The target was a bacterial transcriptional regulator of the MarR family, possibly a single domain of it. The binding site comprised its N-terminus, the helix that follows and nearby stretches of two later helices.

Target sequence: MNRYESLGYLVSHLNIELQNELDIQLKRYQLDIKLWPVLFALWQEEGISQTELSKRCDVANYTMTRLLDQLQVQGLITRHQELDNRRAFQIFLTDEAKALEQDLIREAERVNEKYLSNLSEEERQQFMRLLNKINRLPSLTEL

Starting binder, an 81-residue minibinder: MTRIEQAYRQFMRAADRAFDELERIYEENPDDREGYEAAIREFERAIDRLKRRYSDDENVVEILEEWTGMMKLWMLAYLAR

All structures and binding outcomes described here were predicted by computation, and none came from an experiment. The binder faced the target with its first and third helices. Each design was built on the incumbent, the best design up to that point, and compared with it. Substitutions always refer to the binder.

Given glutamine in place of Glu5 and threonine in place of Glu66, the binder was predicted to bind far worse. Gln5 still rested on target Ile24, but the short, neutral Thr66 lost the salt bridge to target Lys34. That loss was the likelier cause, although it was not tested alone.

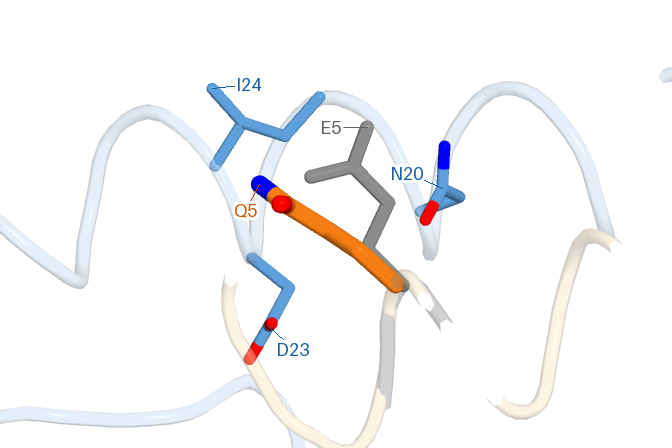
Glutamine (orange) in place of Glu5 (gray), with target Asn20, Asp23 and Ile24 (blue). Throughout, dashed lines are the polar contacts of just the one model drawn; the text counts only contacts that most of the models share.

For glycine in place of Thr2 and leucine in place of Trp67, the model expected binding to fall. Gly2, lacking a side chain, gave up a hydrogen bond to target Asp23 and packing against Lys27. Leu67, in the third helix, still touched target Ile16 but could not donate tryptophan's hydrogen bond to Gln19.

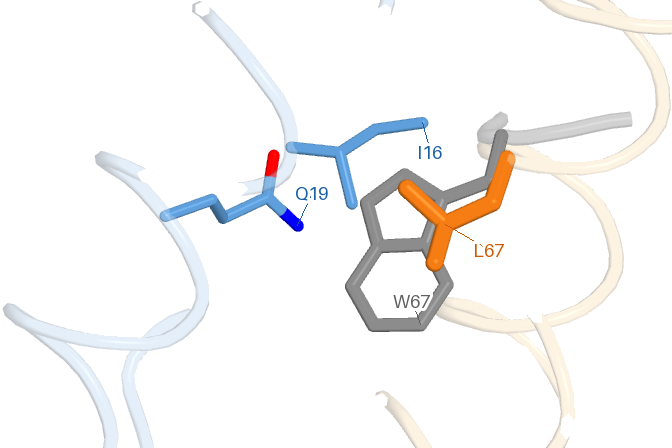
Leucine in place of Trp67, with target Ile16 and Gln19.

The next design carried histidine in place of Tyr8, aspartate in place of Glu62 and glutamine in place of Arg81. It improved predicted binding and became the incumbent. Tyr8, in the first helix, had packed against target Ile16, Glu17 and Asn20; His8 hydrogen-bonded to the latter two, suggesting a better match to this polar patch. Asp62 kept the salt bridge to target Arg66 but lost Lys34 and Thr63, while position 81 still only grazed target Met1.

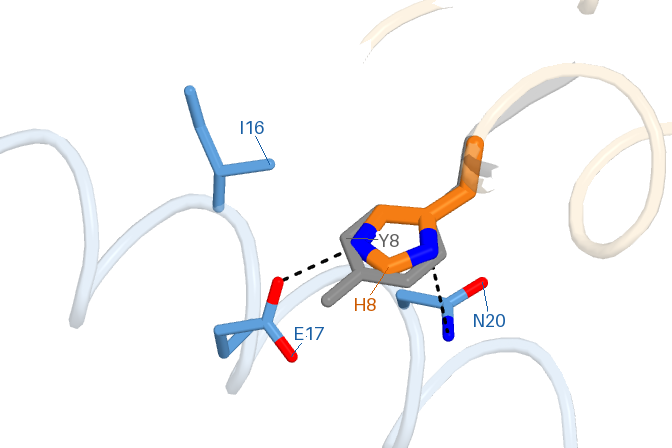
Histidine in place of Tyr8, with target Ile16, Glu17 and Asn20.

The variant with glutamate in place of Asp20 and tyrosine in place of Ile63 was computed to bind much more weakly, and no reliable complex emerged. Asp20 had paired with target Arg3, and Ile63 had lain against target Ile33 and Lys34, where a bulky ring may not have fitted.

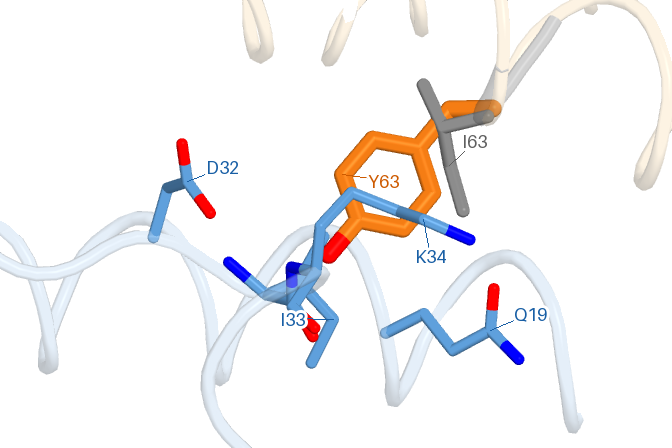
Tyrosine in place of Ile63, overlaid on the earlier pose, with target Gln19, Asp32, Ile33 and Lys34.

With leucine in place of Thr2, proline in place of Ile4 and histidine in place of Glu23, the binder was expected to bind far worse, and its placement was uncertain. Thr2 had touched target Lys27, and Ile4 target Asp23 and Asp32. Glu23 had held target Arg3 by both side chain and backbone. Losing that charge, or straining the first helix with proline, could explain the decline.

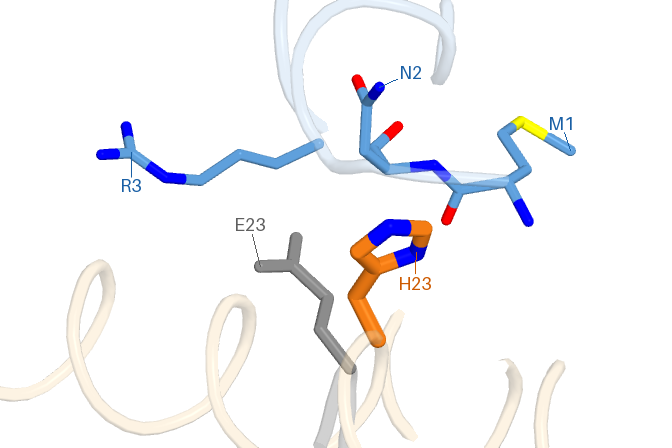
Histidine in place of Glu23, with target Met1, Asn2 and Arg3.

For phenylalanine in place of His8, alanine in place of Phe19 and leucine in place of Glu66, predicted binding fell steeply, leaving no dependable pose. The new side chains could not supply the hydrogen bonds to target Glu17 and Asn20, the aromatic cover over Arg3 and Tyr9, or the charge opposite Lys34.

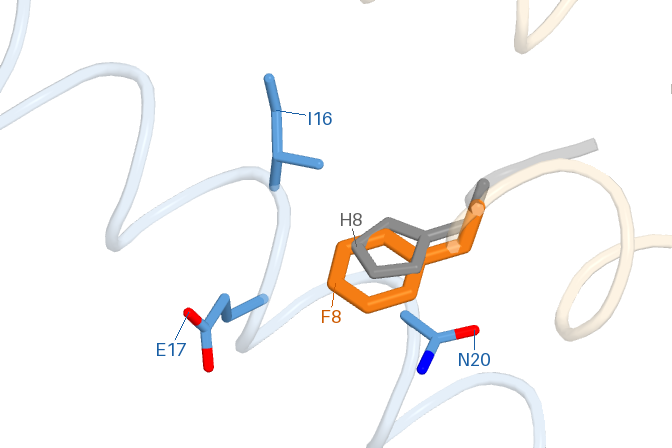
Phenylalanine in place of His8, with target Ile16, Glu17 and Asn20.

Another design combined leucine in place of Glu5, methionine in place of Tyr26, serine in place of Glu58 and methionine in place of Trp67. It greatly harmed predicted binding and could not be placed with confidence. The original residues had engaged target Ile24, Met1, Arg66, and Ile16 with Gln19, respectively, so the damage could not be traced to any one.

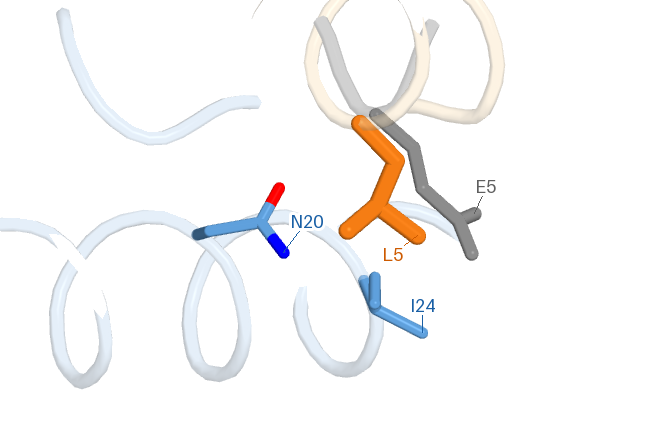
Leucine in place of Glu5, overlaid on the earlier pose, with target Asn20 and Ile24.

The variant with arginine in place of Glu58 and glutamate in place of Asp62 was modelled as on par with the incumbent, which was retained. Arg58 turned a salt bridge with target Arg66 into a close approach of like charges. The longer Glu62 reached both target Lys34 and Arg66, perhaps compensating.

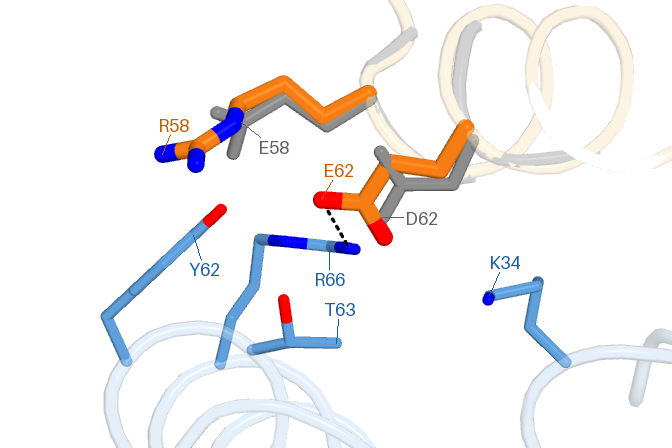
Arginine in place of Glu58 and glutamate in place of Asp62, with target Lys34, Tyr62, Thr63 and Arg66.

Given leucine in place of Ile4 and threonine in place of Ile63, the binder was predicted to bind better, and both were carried forward. Leu4 kept target Asp23 but left Asp32, and Thr63 only brushed Ile33 and Lys34. Meanwhile, binder Glu66 gained a hydrogen bond to target Gln19, and Trp67 packed against the same residue. Any benefit may therefore have been indirect.

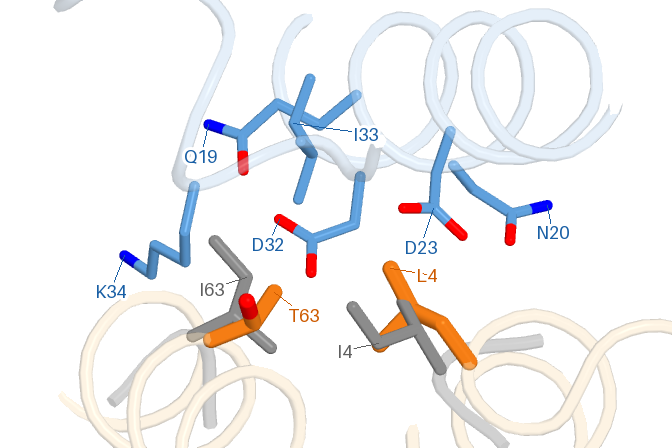
Leucine in place of Ile4 and threonine in place of Ile63, with target Gln19, Asp23, Asp32, Ile33 and Lys34.

For serine in place of Asn59 and aspartate in place of Glu66, the model expected a large drop in binding. The Asn59 amide had hydrogen-bonded to target Asp32, Arg66 and Gln70, whereas serine reached only Asp32. Asp66 still paired with target Lys34 but lost Gln19. Both side chains appeared too short for their polar networks.

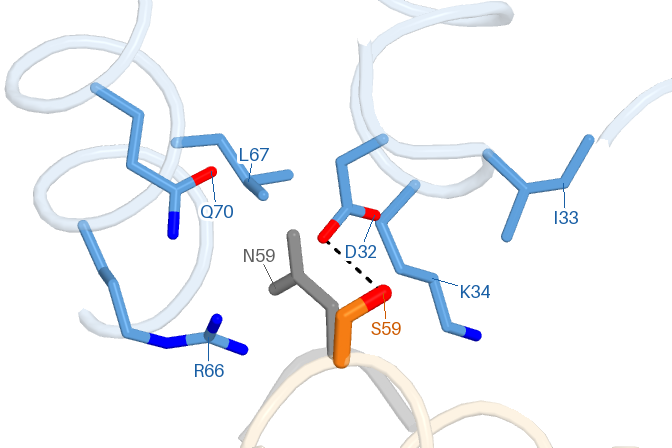
Serine in place of Asn59, with target Asp32, Lys34, Arg66 and Gln70.

Phenylalanine in place of Glu23, tryptophan in place of Asp62 and valine in place of Trp67 came next. Predicted binding suffered badly, with no trustworthy pose. The set removed the acids facing target Arg3 and Arg66, along with the indole that had served Ile16 and Gln19.

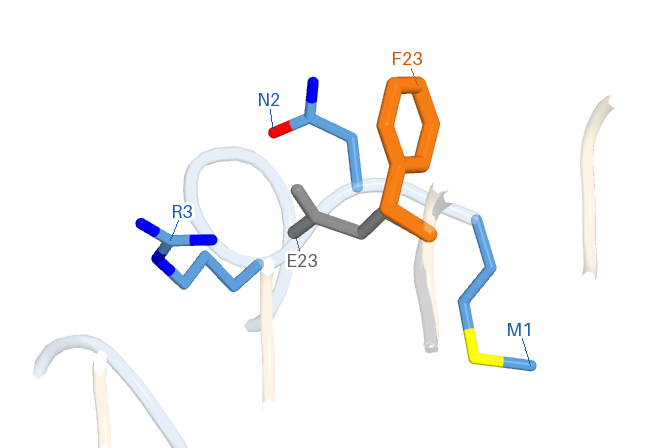
Phenylalanine in place of Glu23, overlaid on the earlier pose, with target Met1, Asn2 and Arg3.

The variant with tryptophan in place of Leu4, aspartate in place of Glu5, glutamate in place of Asp16 and lysine in place of Glu23 was computed to be far weaker. Trp4 and Asp5 each gained a hydrogen bond to target Asn20. However, Glu16 and Lys23 both lost salt bridges to target Arg3, which probably outweighed those gains.

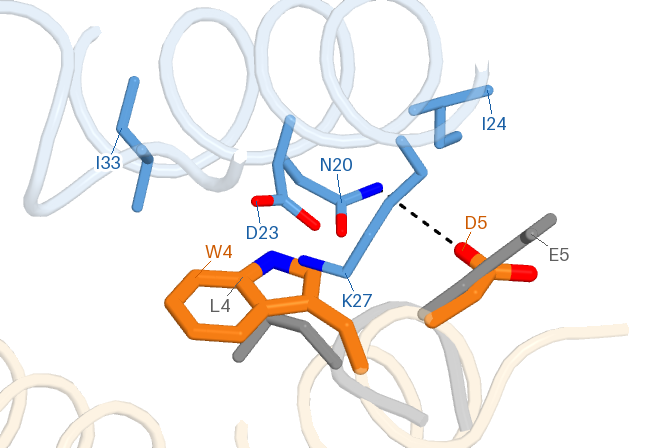
Tryptophan in place of Leu4 and aspartate in place of Glu5, with target Asn20, Asp23, Ile24 and Ile33.

With aspartate in place of Phe19 and tyrosine in place of Glu23, the binder was predicted to bind much worse. Asp19 formed a salt bridge to target Arg3 but abandoned Tyr9, while Tyr23 traded its hold on Arg3 for packing against Met1 and Asn2. Binder Trp74 also lost its hydrogen bonds to target Gly8 and Ser12. Relocating the acid apparently could not reproduce the original fit.

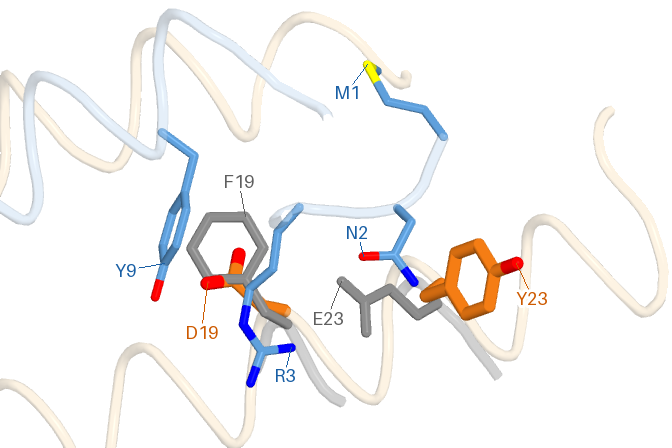
Aspartate in place of Phe19 and tyrosine in place of Glu23, with target Met1, Asn2, Arg3 and Tyr9.

For serine in place of Thr2 and isoleucine in place of Thr63, the model expected binding to hold, and the incumbent stayed. Ser2 still touched target Lys27. Ile63 regained its packing on target Ile33 and Lys34, but the recently added Gln19 contacts disappeared, suggesting a roughly even trade.

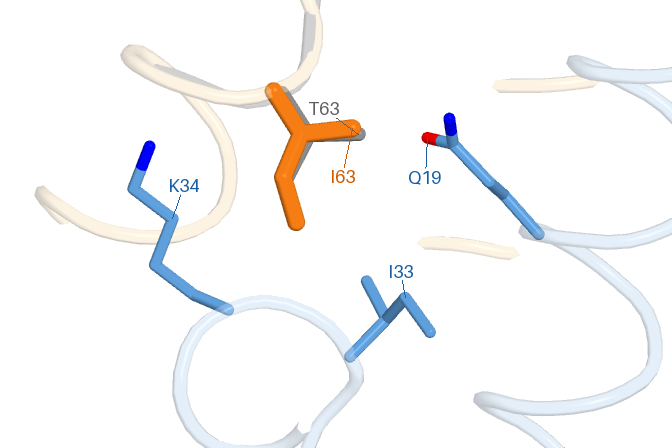
Isoleucine in place of Thr63, with target Gln19, Ile33 and Lys34.

A further design had valine in place of Ala15, glycine in place of Asp31, valine in place of Ile47 and glutamate in place of Leu76. It strengthened predicted binding and became the incumbent. None of the original residues had steadily contacted the target. Val15 now grazed target Tyr9, and binder Met71 packed against target Ser12, but these small changes did not clearly explain the gain.

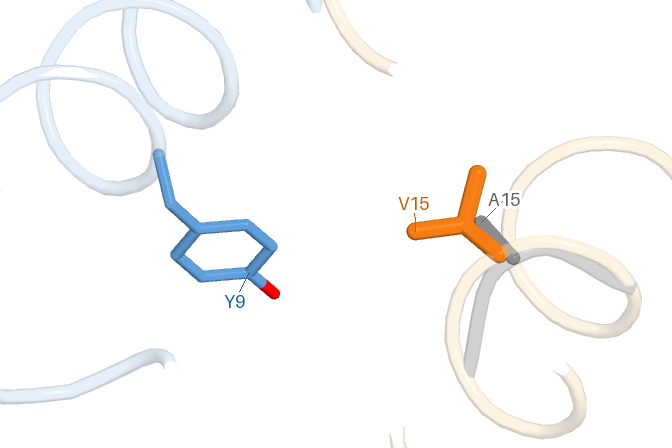
Valine in place of Ala15, with target Tyr9.

The variant with tryptophan in place of Glu23, isoleucine in place of Trp67 and histidine in place of Tyr78 was modelled as far weaker and lacked a reliable pose. It gave up the acid at target Arg3 and the hydrogen-bond donor at Gln19, and altered the ring that had packed against Met1 and bonded to its backbone.

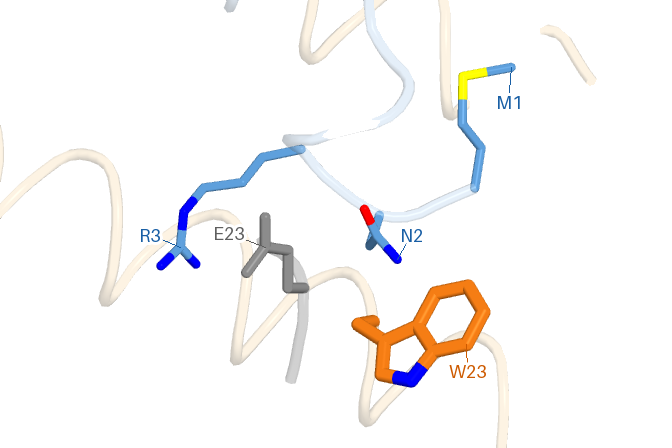
Tryptophan in place of Glu23, with target Met1, Asn2 and Arg3.

Given lysine in place of Leu4, aspartate in place of Glu5 and aspartate in place of Tyr26, the binder was expected to bind far worse. Lys4 gained a salt bridge to target Asp23, but Asp5 scarcely reached Ile24, and Asp26 exchanged packing on Met1 for a backbone hydrogen bond. Binder Glu58 also lost target Arg66. The new polar contacts seemed unable to offset these losses.

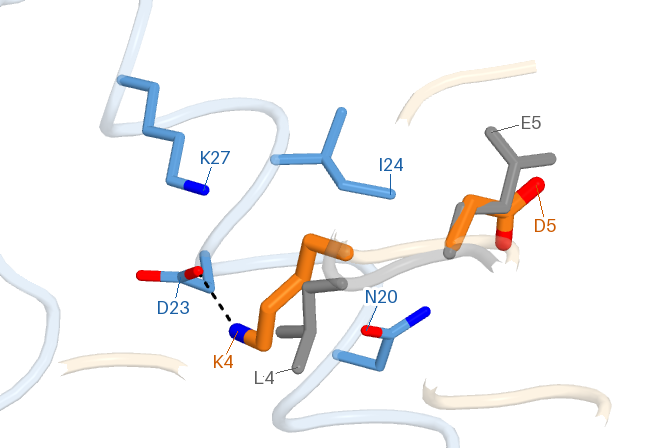
Lysine in place of Leu4 and aspartate in place of Glu5, with the old binder overlaid on the new pose near target Asn20, Asp23, Ile24 and Lys27.

For glutamate in place of Asp16, histidine in place of Trp67 and glutamine in place of Met70, computed binding fell sharply. Glu16 again failed to pair with target Arg3, despite keeping the charge. His67 preserved the hydrogen bond to target Gln19 but not the packing, and Gln70 hydrogen-bonded to target Asn15 while losing Ser12. Smaller or more polar groups may also have covered target Ile16 less well.

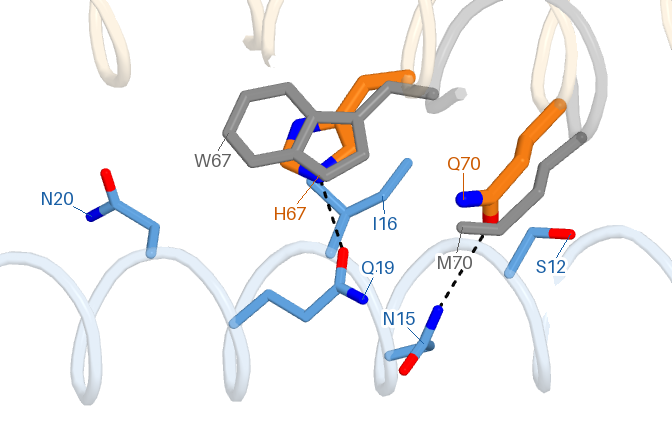
Histidine in place of Trp67 and glutamine in place of Met70, with target Ser12, Asn15, Ile16 and Gln19.

Alanine in place of Thr2, isoleucine in place of Phe19, histidine in place of Asn59 and tyrosine in place of Glu66 were introduced together. They severely reduced predicted binding and left the pose unresolved. The replaced residues had engaged target Lys27, the Arg3 and Tyr9 pair, and the polar network around Lys34, so several causes were plausible.

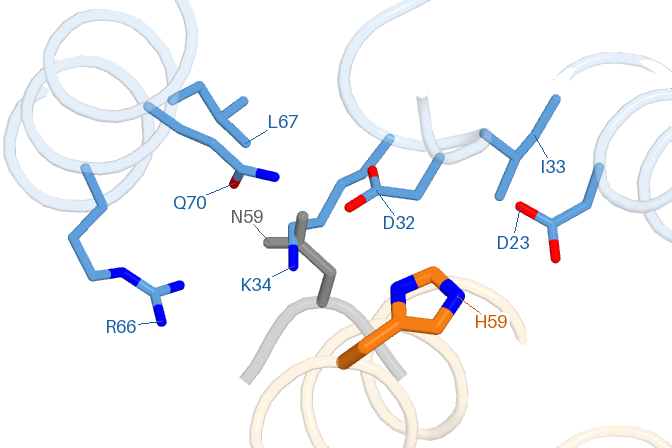
Histidine in place of Asn59, with target Asp32, Lys34, Arg66 and Gln70.

The best design overall carried Leu4, His8, Val15, Gly31, Val47, Asp62, Thr63, Glu76 and Gln81. It was predicted to bind far better than the starting binder, with a confidently modelled interface.

Its sequence was: MTRLEQAHRQFMRAVDRAFDELERIYEENPGDREGYEAAIREFERAVDRLKRRYSDDENVVDTLEEWTGMMKLWMEAYLAQ

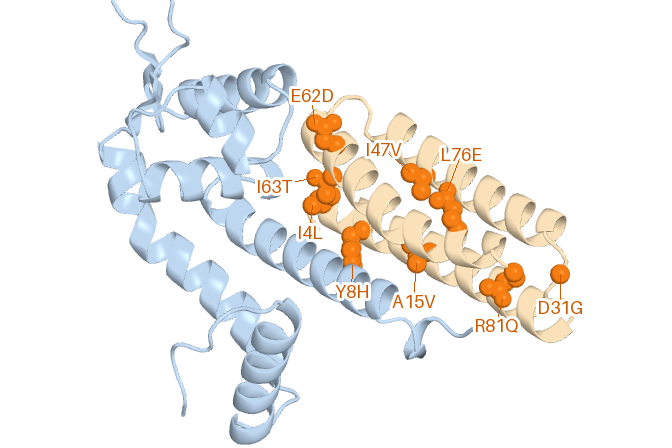
The final complex, with the target pale blue, the binder pale orange and side chains that differ from the start as orange spheres.

Because substitutions came in groups, the preferences at single positions remained inferences. On the binder's first helix, the predictions favored acids around target Arg3 (Asp16, Asp20 and Glu23), an aromatic Phe19 against target Tyr9, and a hydrogen-bonding His8 beside target Glu17 and Asn20. On the third helix, they favored Asn59 and Glu66 for the polar patch around target Lys34, with an acid at 58 or 62 facing target Arg66. Binder Trp67, Met70 and Met71 covered target Ile16, Trp74 lay over target Gly8 and Tyr9, and Tyr26 and Tyr78 held target Met1. Position 63 accepted threonine or isoleucine.

Every design that replaced binder Glu23, Glu66 or Trp67 was predicted to bind worse. The predictions thus favored keeping those residues, and avoiding changes in the length of acids 16, 20 and 66 or the exchange of large packing side chains for small polar ones.